Side-chain changes in a nanobody against ribosomal RNA large subunit methyltransferase I

The starting design was a nanobody that lay with its CDR3 along an exposed strand of the target, ribosomal RNA large subunit methyltransferase I from Bacteroidota. All structures and binding effects here were computed, and none was tested experimentally.

Target sequence: MSRYADGRSVLNCFSYTGAFSVYAFGGGALSVDSVDSSGNAIEKCERNLLLNGFNSYPHSCIKADALKYLDDMNSEYDLIILDPPAFAKHTHQKSSAVRAYRHSNRQAIRKAKPGSFLFTFSCSQVIDNSLFSGIVHSAAIEAEREVKILQQMTQGPDHPVSIFHPEGQYLKGILLYVF

Starting nanobody: QVQLQESGGGLVMTGGSLRLSCAVSGRIPDGSSVAWFRQAPGKEREFVSGMWWSDESTYSADSVKDRFTISRDKTKNTVYLQMNSLKPEDTAVYYCAALADNVTGKSTRPKHFAYWGQGTQVTVSS

Folding the sequences together gives this model.
Amino acid sequence: MSRYADGRSVLNCFSYTGAFSVYAFGGGALSVDSVDSSGNAIEKCERNLLLNGFNSYPHSCIKADALKYLDDMNSEYDLIILDPPAFAKHTHQKSSAVRAYRHSNRQAIRKAKPGSFLFTFSCSQVIDNSLFSGIVHSAAIEAEREVKILQQMTQGPDHPVSIFHPEGQYLKGILLYVF
Amino acid sequence: QVQLQESGGGLVMTGGSLRLSCAVSGRIPDGSSVAWFRQAPGKEREFVSGMWWSDESTYSADSVKDRFTISRDKTKNTVYLQMNSLKPEDTAVYYCAALADNVTGKSTRPKHFAYWGQGTQVTVSS
């Protein structure tokens, strides 16, 4: 999991307080950029990098809308992490959530460097594994990029996804390789 | 709000030294960085050396880390780039820049910088 960061330029979208950014540096990332709309979260992200001694490496902590950041970025990263908040908690929000997941994944896939990894997650209760896989597949088609699913991950006490979400939440996750 | 003005560029021979200055008008927040970038003809801007404003710790591109030193004079509100052992490949327009207001850290990416000087030409002849 963190081994995928070795020697890579990492984008942590929806970074919150930067747990994945710390893990990416721990895995040997050359640089990590962290994006979150919460100023408080971004301040804590910078502090967490400092506490772990990673503030000495190239990094940025960016207060911004992560979807807009994805829209505006260039092809600069070869590891991208998408861990958005639940876009839907209730059934009536399901269609808008599907569009939001598809959009964010499309942009990440479209703008990933050839040979990139993408870790993409959903914590929305109304989006099951089959639907999330379909959304990611549709996003890859729209991005006009060849991708390979390397792993499908589900949260559990002894499951690999728990490394990225140590708080024990049950999540859907997909690891992609983007050609 | 922040304004940056470079000076000190010129023509110098290979092996020579040059000191660039960047006059800073306005306040740089502690979590921000000020950095030098350069752009050679036909190439994109590339990171040279930067300083994190709060503790003055520095970071530099591998290609210059043992030849170039970034420093600061707080009383003059000026950032310097001391360039030693200059090579023809150091020929470029050099820019002083500061991070955008919504960014903190030690970034090396031009897109994270919002405040730019006009640039100063450095030419290294053989």

Numbering is sequential along each chain, not by an antibody scheme. The CDR3 backbone hydrogen-bonded to target H59, C61 and K63, while binder R109 and K111 reached an acidic patch formed by target D33 and E76. Each trial modified the best design so far, called the template. Replaced residues are the binder's, and the partners they touch are the target's.

The first trial combined G31->R in CDR1 with K111->R in CDR3. G31 had no steady partner, while K111 touched Y69 and formed a salt bridge with E76. The variant was a stronger predicted binder and became the template. R31 paired with E46, and R111 kept the lysine's partners while adding M73 and a hydrogen bond to Y77. Arginine's reach and broad charged tip could have helped at either site.

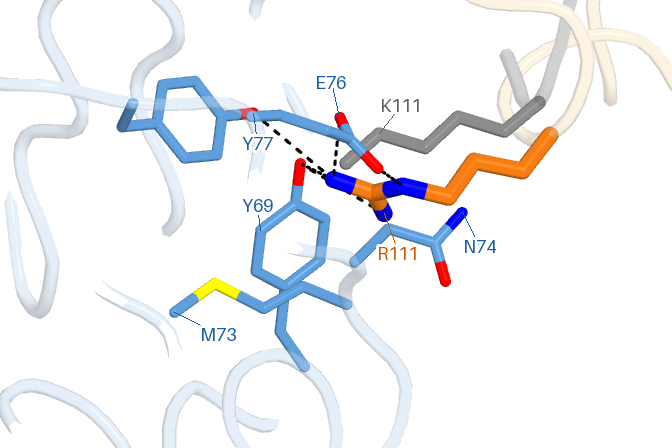
K111->R near target Y69, M73, E76 and Y77, with the old side chain gray, the new one orange and the target blue. Dashes in these pictures mark polar contacts in a single prediction; the text goes by what most predictions agree on, which may be fewer bonds.

Next came N102->Y and S107->H in CDR3, where the old residues made backbone hydrogen bonds to K63 and H59, respectively. On this prediction, binding would be much weaker. No reliable binding arrangement emerged, so contacts cannot explain the result, though bulky rings may have disturbed the strand pairing.

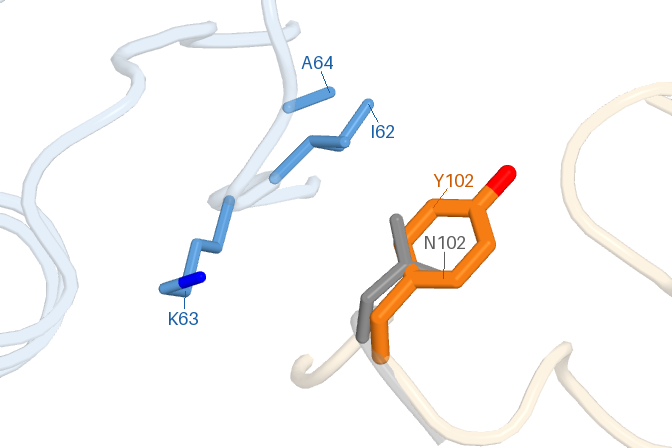
N102->Y beside target I62, K63 and A64.

T104->Y, K106->T and R109->H were tried together in CDR3. T104 had bonded to E46 and C61, K106 to H59, and R109 to S9, D33 and E76. My guess from the model is that these replacements greatly weaken binding. Y104 lay against I42 and E43 without the E46 bond, and T106 still held H59, but binder S107 let go of it. H109 only rested on E76, so the lost salt bridges were a plausible cost.

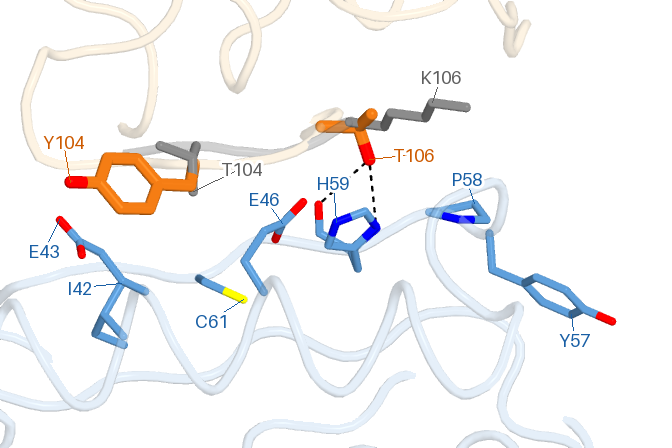
T104->Y and K106->T among target I42, E43, E46, H59 and C61.

Another trial made K106->F, R111->L and H112->F in CDR3. K106 had lain along H59, R111 across Y69, M73, E76 and Y77, and H112 against I62 with a hydrogen bond to Y69. The combination sharply reduced predicted affinity. F106 met S56, F112 sat among D33, S60, I62 and Y69, and L111 had no steady partner. Losing the hydrogen bonds to Y69 while putting a nonpolar ring beside charged D33 may have hurt.

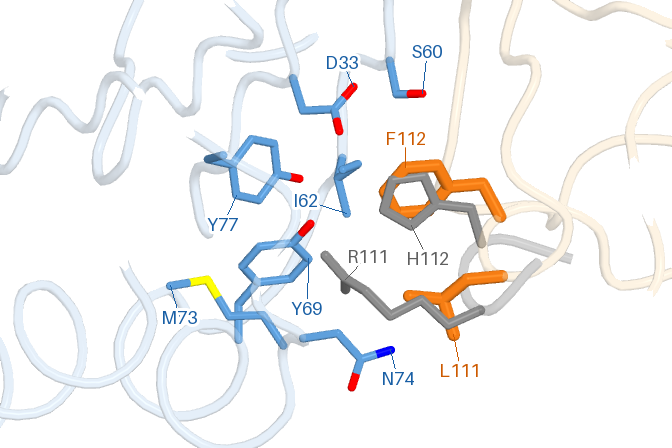
H112->F and R111->L near target D33, I62, Y69 and M73.

Then came T104->S, K106->L and T108->I in CDR3. T104 had held E46 and C61, K106 had held H59, and T108 had just grazed P58. This variant was modelled as the stronger binder and became the template. S104 and L106 preserved the hydrogen bonds, L106 met S56, and both I108 and binder Y59 settled against P58. Covering the proline's nonpolar ring probably helped, although no replacement was isolated.

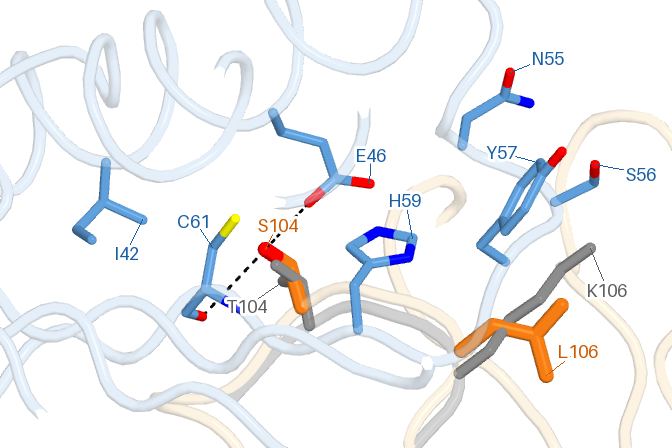
T104->S and L106 in place of K106, near target E46, S56, H59 and C61.

N102->D, V103->P and R109->Y followed in CDR3. The old residues had engaged K63, I62 and the D33 patch, respectively. Binding was predicted to be far weaker, and the model found no dependable placement. Proline could have distorted the paired strand, and tyrosine cannot form a salt bridge, but neither explanation could be checked against contacts.

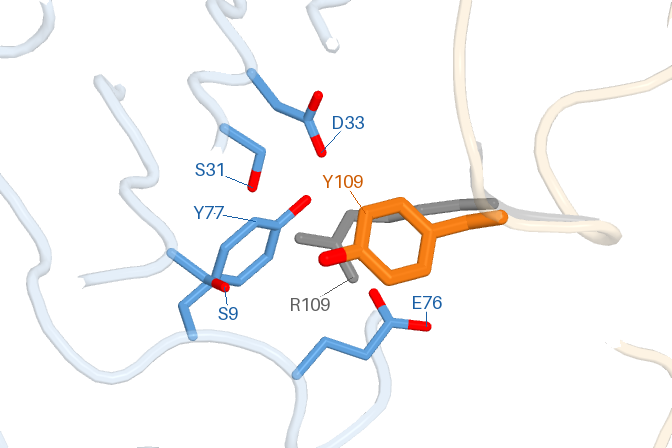
R109->Y, overlaid on the template's pose, near target S31, D33, E76 and Y77.

The next trial joined R31->T, N102->Q and R109->N. R31 had rested on E46, N102 had bonded to K63, and R109 had engaged S31, D33, E76 and Y77. I would expect these replacements to weaken binding. T31 had no steady partner, Q102 kept the backbone pairing but lost the side-chain bond to K63, and N109 only hydrogen-bonded to E76. Short, neutral side chains probably served these acidic sites less well.

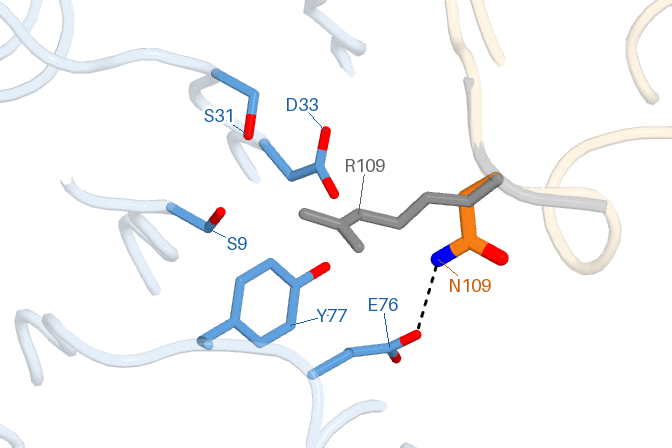
R109->N near target S31, D33, E76 and Y77.

W52->Y in CDR2 was paired with S104->T and L106->K. W52 had leaned on H59, S104 had bonded to E46 and C61, and L106 had touched S56 and H59. The combination was roughly neutral for computed affinity, so the template stayed. Y52 found no steady partner and binder Y59 left P58, but T104 kept its bonds and K106 reached the backbone of N55. Gains and losses may have cancelled.

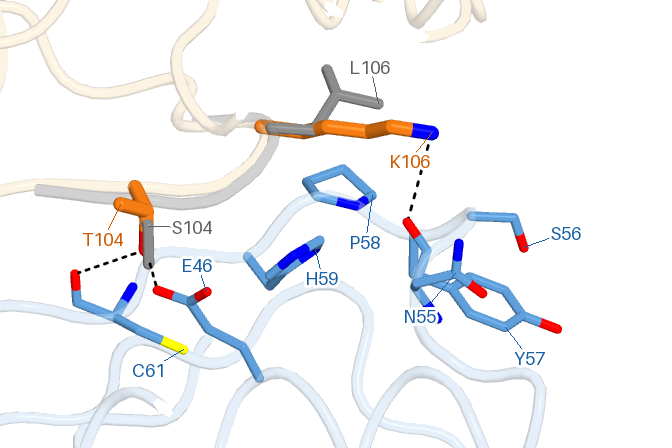
S104->T and L106->K near target E46, N55, H59 and C61.

S104->M and R111->W then altered the residues bonded to E46 and C61 and to Y69, E76 and Y77, respectively. Predicted binding was about the same as the template's. M104 kept the backbone bond to C61 and spread over I42, E43 and E46. W111 hydrogen-bonded to Y69 and lay against N74 and E76. The new packing apparently offset the lost polar contacts, suggesting that the salt bridge at 111 was dispensable.

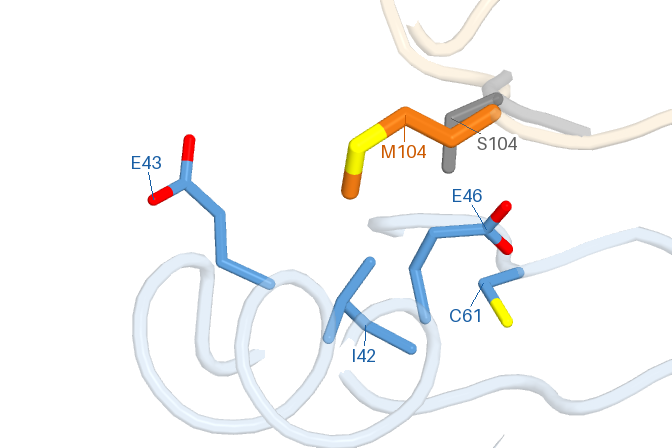
S104->M beside target I42, E43, E46 and C61.

S104->D, G105->N and R111->H came next. S104 had held E46 and C61, G105 had brushed H59, and R111 had spanned the Y69 patch. By this calculation, binding would be much weaker. No trustworthy complex formed, leaving the cause open, though aspartate would have brought a negative charge close to E46.

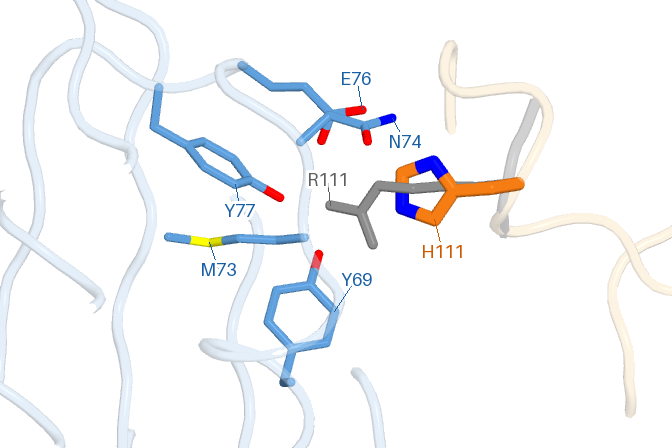
R111->H, overlaid on the template's pose, near target Y69, M73, E76 and Y77.

W52->Y and S54->G in CDR2 were combined with P110->A in CDR3. W52 had leaned on H59, while the other two had no steady partners. My guess from the prediction is that this strengthens binding, and it became the template. Y52 now hydrogen-bonded to E46 and touched N55, binder S104 gave up its E46 bond, and binder R31 reached R47. G54 and A110 made no steady contact. Since Y52 had found no partner in the earlier trial, greater loop flexibility may have let it settle here.

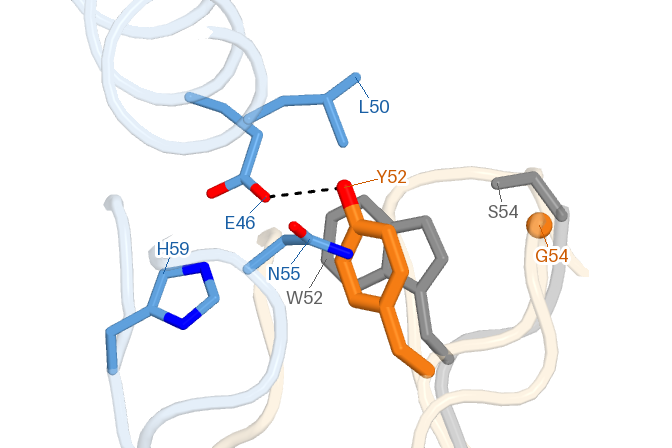
W52->Y and S54->G near target E46, L50, N55 and H59.

The following trial made Y52->R, S104->T and L106->K. Y52 had engaged E46 and N55, S104 had touched E46 and C61, and L106 had touched S56 and H59. This set lowered predicted affinity. R52 formed a salt bridge with E46 and bonded to H59, T104 bonded to E46, and K106 lay along H59. However, binder R31, D55 and S57 lost target R47, N55 and S56, respectively, which perhaps outweighed the new bonds.

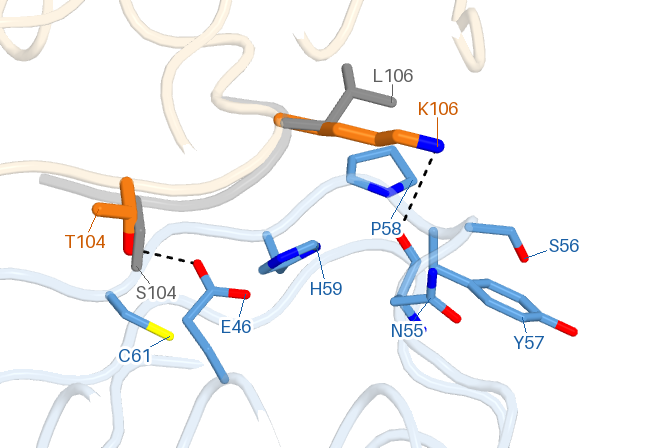
L106->K and S104->T near target E46, S56, H59 and C61.

Y52->M, Y59->V and R109->N replaced residues that had engaged E46 and N55, P58, and the D33 patch, respectively. The variant was a weaker binder in the model. V59 still covered P58, but M52 only skimmed the surface, N109 bonded only to E76, and binder R111 lost its hydrogen bonds to Y69 and Y77. Giving up polar anchors at both ends of the interface was the likely cost.

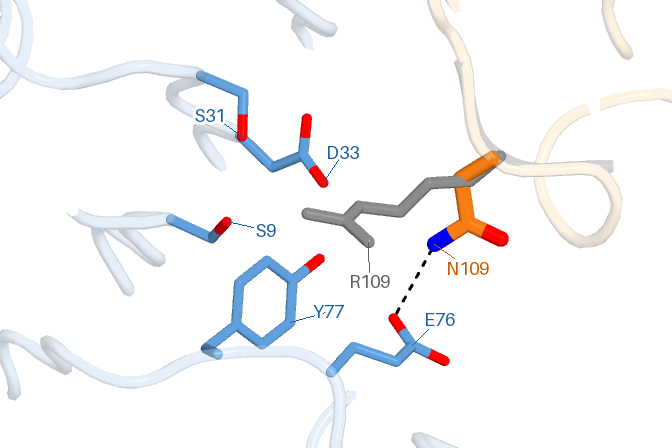
R109->N beside target D33, E76 and Y77.

T58->K in CDR2 went in with G105->H and L106->Y. T58 had grazed S56, G105 had grazed E46 and H59, and L106 had touched S56 and H59. On this prediction, binding would fall steeply. K58 had no steady partner, H105 bonded to N55 and H59, and Y106 reached S56 and P58. Binder Y52 lost its E46 bond, while binder R31 and S104 gained bonds there. The contacts do not explain so large a drop, though replacing glycine may have strained the loop.

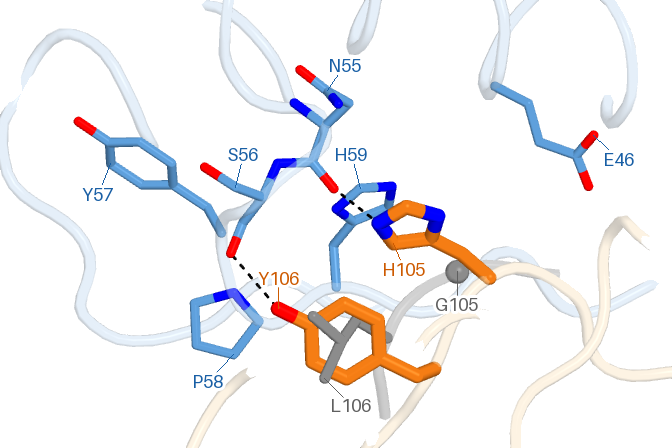
L106->Y and G105->H near target N55, S56, P58 and H59.

R31->H was tried with R111->M. R31 had touched E43, E46 and the like-charged R47, and R111 had spanned Y69, M73, E76 and Y77. I would expect binding to be essentially unchanged, and the template stayed. H31 only brushed E46, M111 still covered Y69 and M73, and binder S104 regained its E46 bond. Relief of repulsion from R47 may have balanced the lost contacts.

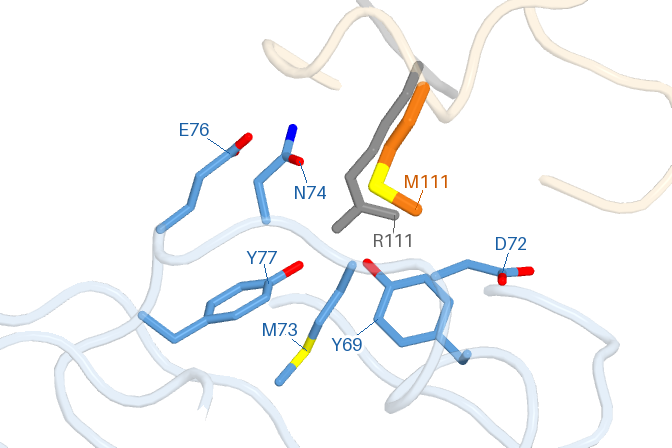
R111->M near target Y69, M73, E76 and Y77.

The best design overall carried G31->R, W52->Y, S54->G, T104->S, K106->L, T108->I, P110->A and K111->R. It had a confidently modelled interface and was predicted to bind far better than the start.

Final nanobody: QVQLQESGGGLVMTGGSLRLSCAVSGRIPDRSSVAWFRQAPGKEREFVSGMYWGDESTYSADSVKDRFTISRDKTKNTVYLQMNSLKPEDTAVYYCAALADNVSGLSIRARHFAYWGQGTQVTVSS

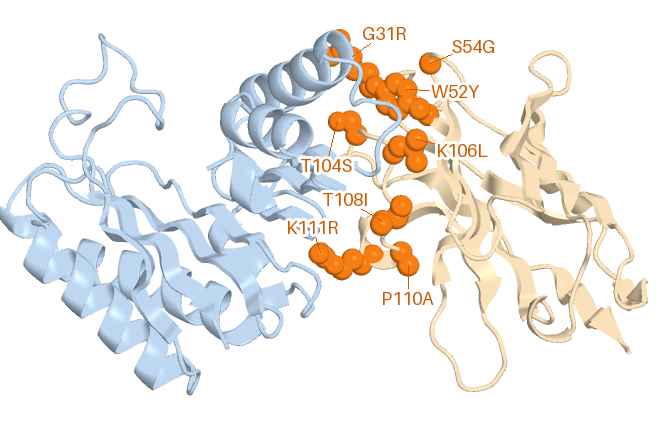
The final complex, with the target pale blue, the binder pale orange and the changed side chains as orange spheres.

For this target, the predictions favor a CDR3 whose backbone at 102, 104, 106 and 107 pairs with target K63, C61 and H59, with asparagine at 102, valine at 103 and glycine at 105 retained. They favor arginine at 109 for target D33, isoleucine at 108 over P58, and histidine at 112 against I62 and Y69. Target E46 suited arginine at 31 and tyrosine at 52, the latter alongside G54 and A110. Position 104 tolerated serine, threonine or methionine, and 106 leucine or lysine. Position 111 accepted arginine, tryptophan or methionine, all of which reached Y69. The changes to avoid are removing R109, placing an acid beside E46, and putting proline or bulky rings in the paired stretch of CDR3, although each was tested only together with other replacements.